# Designing a nanobody against a Campylobacter periplasmic protein

The target is a periplasmic protein from Campylobacter: MRKIAIFAILFGINLVHANDVCNEYIKQSRLYLDELYAKESKRLANDEKELRLFELKFDEFKQRQSGQEAIILQNKDEKFCKRKLEETNKLLNDLKK

The starting nanobody, numbered sequentially along its chain, is: EVQLVESGGGLVEAGGSLRLSCVASGLTSSSLVMAWFRQVPGQEREFVSHIFSVYDFTYYADSVKGRFTISRDNAKNAMYLQMNELKPDDTAVYYCAADKRSLGLSSGAKDYDFWGQGTQVTVSS

In silico complex, binder last:
Amino acid sequence: MRKIAIFAILFGINLVHANDVCNEYIKQSRLYLDELYAKESKRLANDEKELRLFELKFDEFKQRQSGQEAIILQNKDEKFCKRKLEETNKLLNDLKK
Amino acid sequence: EVQLVESGGGLVEAGGSLRLSCVASGLTSSSLVMAWFRQVPGQEREFVSHIFSVYDFTYYADSVKGRFTISRDNAKNAMYLQMNELKPDDTAVYYCAADKRSLGLSSGAKDYDFWGQGTQVTVSS
């Protein structure tokens, strides 16, 4: 315990606190959604029907987003947020390729 | 190479339940939209449900809302469809589908790159 805390303090200048990892998950999820919208809107630019369908579904995501984020921050589940952050970073990296 | 294998189909009485599974290889569930479609002979494939990796958002066709639940297990690279309150109209071949590009939010079959072989669900009256 004590050595783990000392080790964490030594890395803590740039370390994300447990609640901070859930904020980082939300931050990266927002970045992913922004990139998804930009890329998908471009891909569908010449398909009016599919673009409209995508925008309707994306707006539904955005309407639900703040509620889900509030639940995540209220739950403070560090293991969940660390796992989801890793998954989201992989998705973001794949999307930008 | 991406492969999708469905299982869990069968014969069930109306009002009963079944749980379908789709196990993926060569694909990670965190990287794609995964979906269930179904098909009755002589008809086009019909969208049933999909699950999107961001916040695990789910979508359902109106005909199955409240009765079907899609879920995923990243550790097993698997997707599930829990089907409750089954009706004879739910009789179909059920297909697992995936979009490797992580860009699909469509209920259209044309937006999915990978498909399983299907599993038969038969609901008797």

All structures and changes in binding described here are computer predictions, not laboratory measurements.

## The CDR3 and CDR1 serines

Does the binder mutation S107T undermine what the starting design, our first parent, already does well? No, it is predicted to keep pace. S107 in CDR3 only grazes target K57, and threonine finds no lasting partner, so its extra methyl group appears to offer little. The parent keeps its serine.

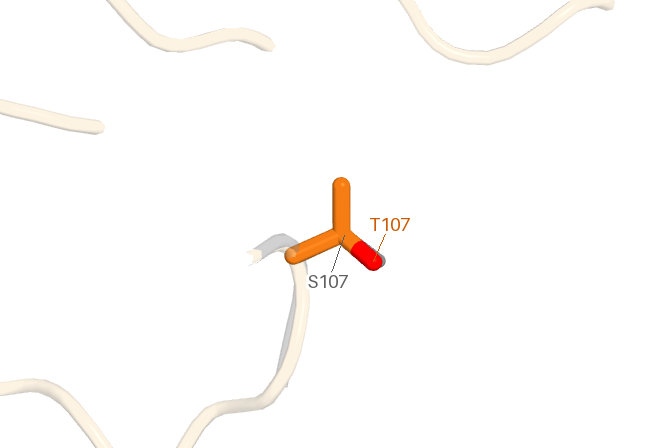
S107T, with the old binder overlaid on the new pose, the old side chain gray and the new orange; target residues, blue in close-ups, are too distant to appear here. The close-ups each come from a single predicted structure, whose polar contacts are dashed; the text follows the consensus of the predictions, so the two can differ.

In which direction does S30G push binding? Nowhere; predicted binding stays put. S30 in CDR1 rests against target E87, and glycine gives up that contact, which suggests it matters little in this parent. The mutation is not kept.

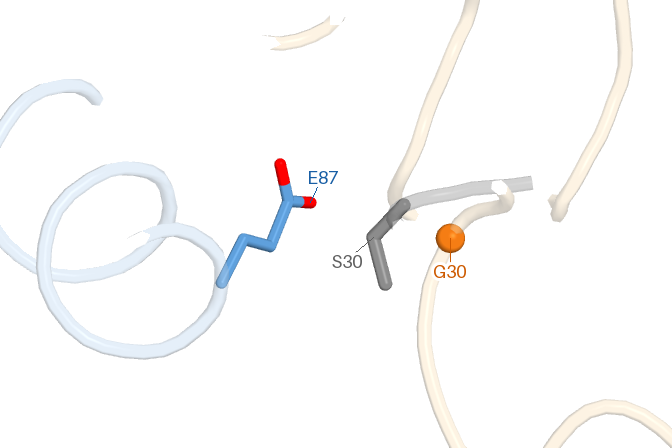
S30G beside target E87.

True or false: S29L makes the nanobody a weaker binder? False; its computed binding barely shifts. Neither serine nor leucine at this CDR1 position steadily touches the target. Elsewhere, binder F52 gains contact with target L33 and binder L105 with target K57, to no evident benefit. The parent stands.

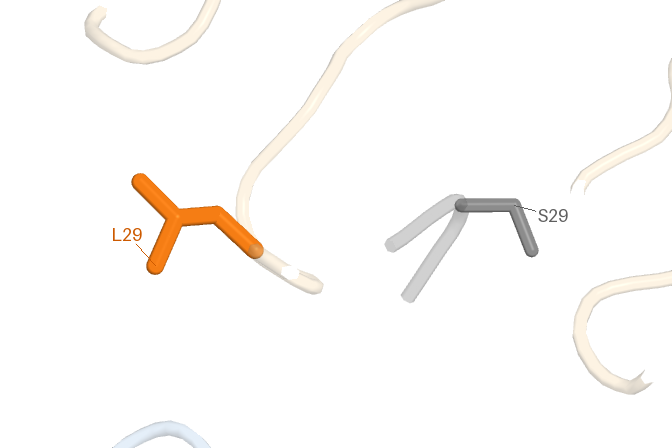
S29L, with the old binder overlaid on the new pose and no target residue near enough to draw.

## CDR2 beside target F61

Would F57Q be likely to compromise the binder's hold? No, the hold is expected to tighten. Both side chains lie against target F61, while new contacts form elsewhere: binder L32, Y55 and L105 meet target Y32, F61 and K57, respectively. A flexible, polar glutamine may let its neighbors settle better than a rigid ring does. This candidate becomes the parent.

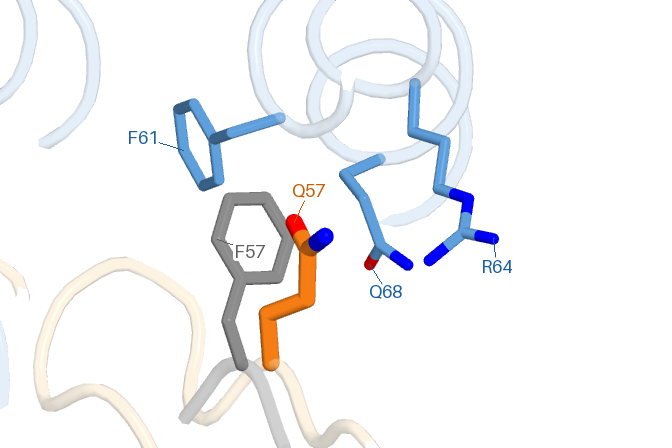
F57Q among target F61, R64 and Q68.

## CDR3 and the region around target D47

Is the G108R candidate worse at binding than the parent? No, it is predicted to be far better. Glycine has no lasting contact, whereas arginine forms a salt bridge with target D47 and lies against target L44 and E50. Reaching this acidic patch plausibly outweighs the nearby positive charge of target R43. Binder H50 and Y59 also gain hydrogen bonds to target K57. G108R is carried forward.

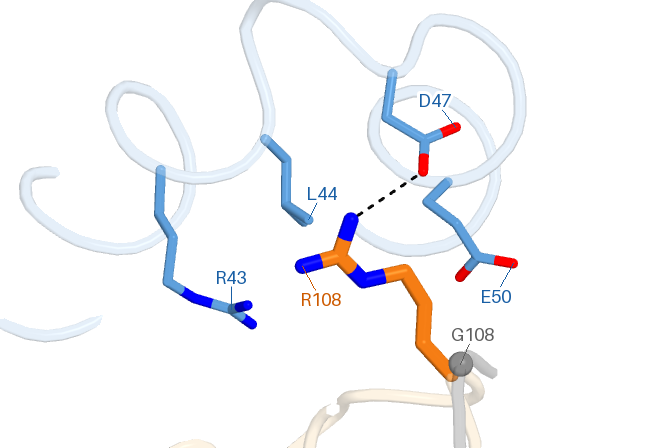
G108R near target R43, L44, D47 and E50, with the old binder overlaid on the new pose.

Does K110R leave binding unchanged? Yes, the prediction is essentially the same. Lysine has no steady partner, while arginine makes a salt bridge with target D47. The parent already engages that aspartate through R108, so another positive charge may be redundant. K110 stays.

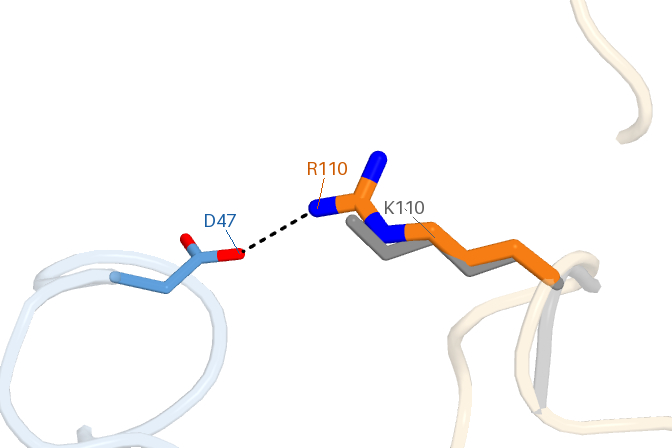
K110R beside target D47.

Does G104V undermine what the parent does well? Yes, predicted binding suffers. Glycine lightly brushes target Y32 and L36, and valine brushes only L36. Binder F52 also loses target Y32, and binder Y59 loses its hydrogen bond to target K57. Glycine may permit a loop shape that branched valine resists, and it is retained.

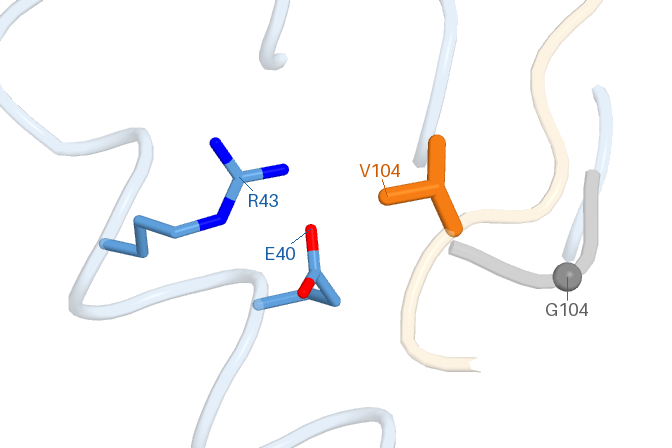
G104V near target E40 and R43, with the old binder overlaid on the new pose.

## CDR2 and CDR3 across the target helices

Which way do F52L, Y59H and S102Y together push binding? Steeply downward, in the prediction. Binder F52 touches target Y32, L33, L36 and F61, but leucine keeps only F61. Histidine loses the hydrogen bond from binder Y59 to the backbone of target K57. Tyrosine at 102 gives up serine's hydrogen bonds with target Y32 and L91. Any of these losses could matter, and none of the mutations is kept.

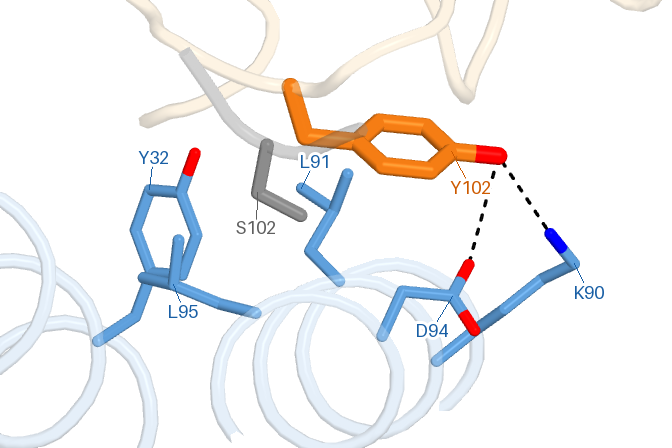
S102Y among target Y32, K90, L91, D94 and L95.

True or false: combining S53N, S102N and L103R weakens the binder? False; it is predicted to bind more strongly. Position 53 loses its backbone hydrogen bond to target K84, and position 102 keeps only its contact with target L95. Where binder L103 skims the surface, arginine lies against target R43 despite their like charges, and binder S106 gains a hydrogen bond to target E50. This comparison cannot divide the credit, and all three mutations enter the parent.

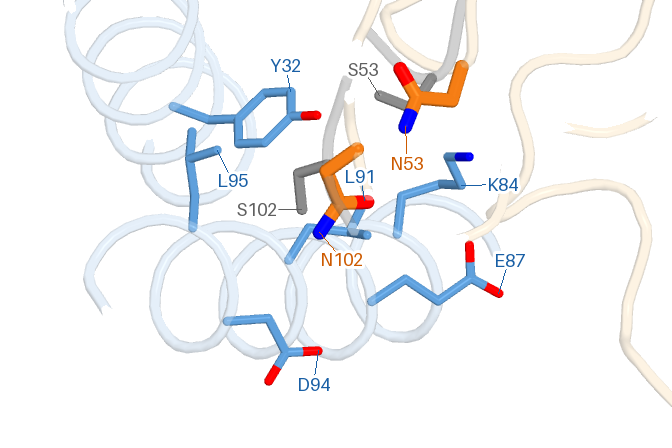
S102N and S53N with target Y32, K84, E87, L91, D94 and L95.

Would Y59H alone be likely to compromise the hold? Yes, a severe loss is predicted. Histidine preserves the packing and hydrogen bond with target K57 but loses tyrosine's contact with target E60, and binder S30 loses its hydrogen bond to target E87. The longer tyrosine seems to span this surface better, so it stays. Y59H may therefore have contributed to the earlier triple mutant's decline.

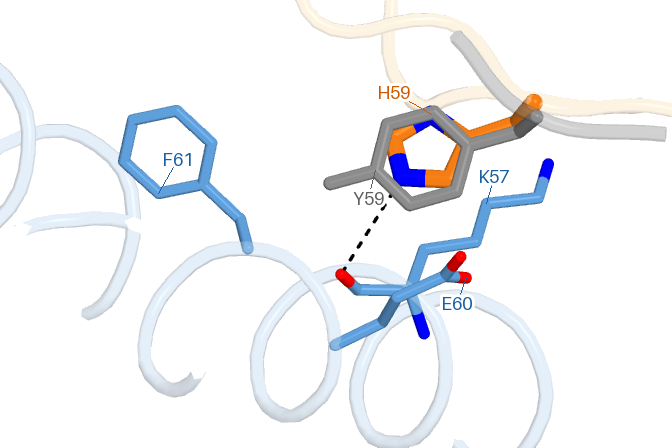
Y59H beside target K57, E60 and F61.

## The middle of CDR3

Is the R103L candidate, which restores leucine, a poorer binder than the parent? Yes, it is computed to be worse. Leucine trades the contact with target R43 for target L36, E40 and L95, while binder S106 loses its hydrogen bond to target E50. Arginine thus appears useful alongside the two new asparagines, perhaps by positioning the loop, and it remains.

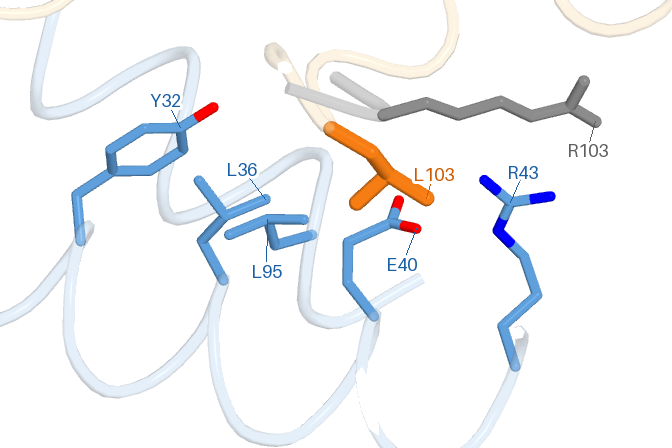
R103L among target Y32, L36, E40, R43 and L95.

Does L105F leave binding unchanged? No, predicted binding falls sharply. Leucine nestles against target F54, K57 and F58. Phenylalanine keeps these and adds target F61, so its own contacts do not explain the drop. Binder Y59 loses its hydrogen bond to target K57, hinting that the larger ring disturbs its surroundings. The parent keeps L105.

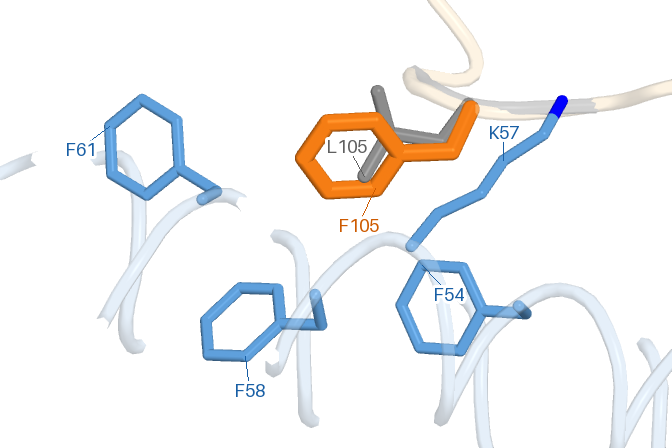
L105F against target F54, K57, F58 and F61.

Does S106R undermine the parent's grip? Yes, the modelled grip weakens. Serine hydrogen-bonds to target E50, whereas arginine loses that bond and brings a positive charge near target R43. Binder Y59, L105 and S107 lose hydrogen bonds too. Bulk, repulsion or both may unsettle this network, so the mutation is dropped.

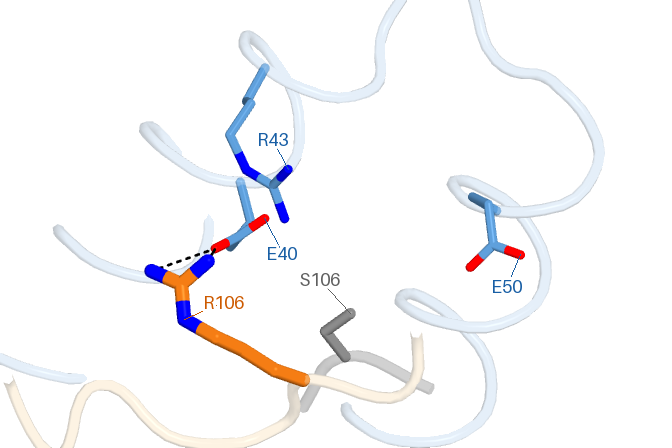
S106R near target E40, R43 and E50.

## Around target Y32 and L91

In which direction does V54L move binding? Downward, according to the prediction. This CDR2 valine sits against target Y32, L33 and F61. Leucine also reaches target S29, but neighboring binder Y55 loses both its contact with that serine and its hydrogen bond to target E69. The longer side chain may nudge Y55 aside. V54 stays.

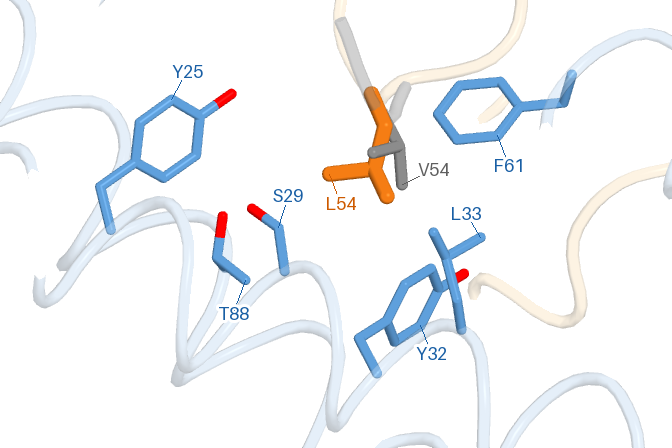
V54L among target Y25, S29, Y32, L33, F61 and T88.

True or false: V54M makes a weaker binder? True, and the predicted loss is large. Methionine keeps target Y32 but leaves target L33 and F61 for L91, and binder F52 also loses target L33. Both longer replacements fare worse, suggesting that this site needs compactness as well as hydrophobicity. Valine is again retained.

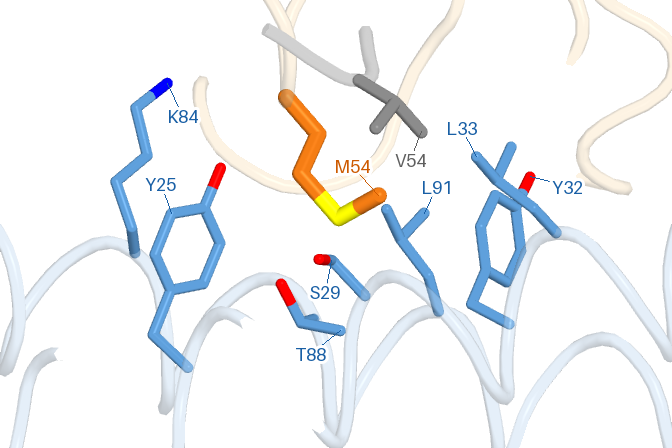
V54M with nearby target residues including Y32, L33 and L91.

Would N102V be likely to loosen the binder's hold? Yes, a weaker hold is expected. Asparagine in CDR3 touches target L95, and valine adds target L91. However, hydrogen bonds disappear between binder Y55 and target E69 and between binder S107 and target K57. The added hydrophobic contact may come at the expense of the wider fit, and N102 stays.

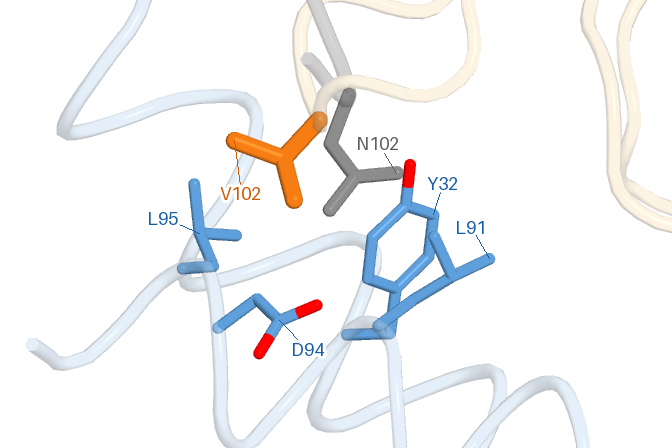
N102V beside target Y32, L91, D94 and L95.

## Across the three loops

Is a candidate carrying S31D, Q57Y and R103K worse at binding than the parent? Yes, it is predicted to be much worse. Binder S31 only brushes the target, whereas aspartate forms a salt bridge with target K90. Tyrosine at 57 keeps target F61, loses target R64 and hydrogen-bonds to target K57 and E60. Lysine at 103 stays against target R43 and adds a backbone hydrogen bond.

Attractive as these contacts sound, the whole binder shifts, and binder S30, H50 and F52 lose their respective contacts with target E87, K57 and L33. No single mutation can be blamed, and the parent stands.

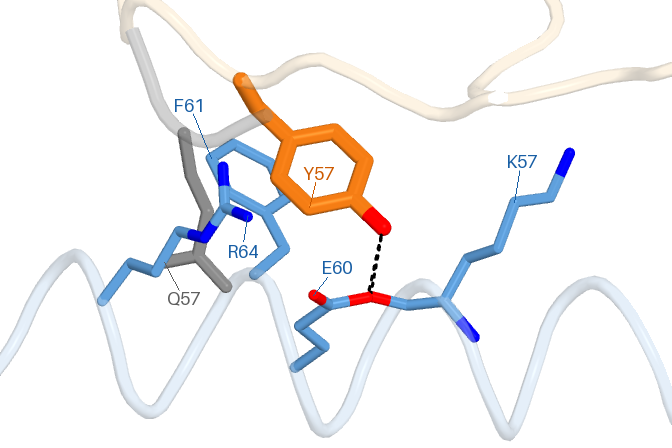
Q57Y among target K57, E60, F61 and R64.

## The whole interface

The best design carries S53N, F57Q, S102N, L103R and G108R, and is predicted to bind far better than the starting nanobody: EVQLVESGGGLVEAGGSLRLSCVASGLTSSSLVMAWFRQVPGQEREFVSHIFNVYDQTYYADSVKGRFTISRDNAKNAMYLQMNELKPDDTAVYYCAADKRNRGLSSRAKDYDFWGQGTQVTVSS

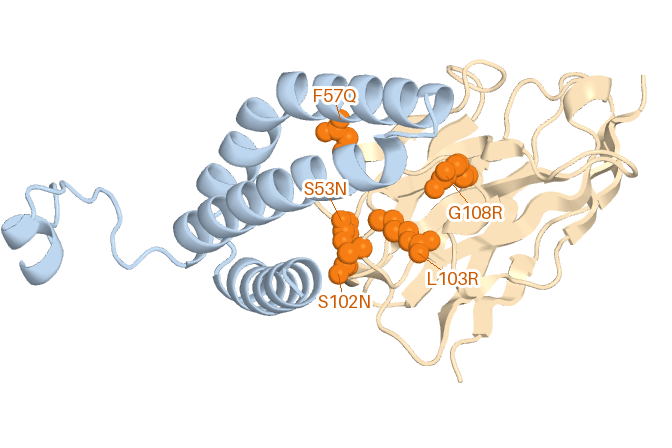
The final complex, with the target pale blue, the binder pale orange and the side chains that differ from the start as orange spheres.

What does this target want from a binder? In CDR2, the predictions favor a closely fitted hydrophobic surface. Aromatic F52 and compact V54 together cover target Y32, L33, L36 and F61, while binder Y55 lies among target Y25, S29, Q68 and I72 and hydrogen-bonds to target E69. Glutamine is preferred to phenylalanine at binder position 57, and tyrosine to histidine at 59, where it spans target K57 and E60.

In CDR3, they favor arginine at 108 to reach target D47 and E50, arginine over leucine at 103, and asparagine over valine at 102. Between the arginines, the loop does best with flexible glycine at 104, leucine at 105 against target F54 and F58, and a small hydrogen-bonding serine at 106 facing target E50.

The predictions discourage extra bulk at binder positions 54, 104, 105 and 106, and show no reward for a further salt bridge to target D47. Above all, they favor judging a mutation by the whole interface, since a new contact at one position often comes with lost contacts elsewhere.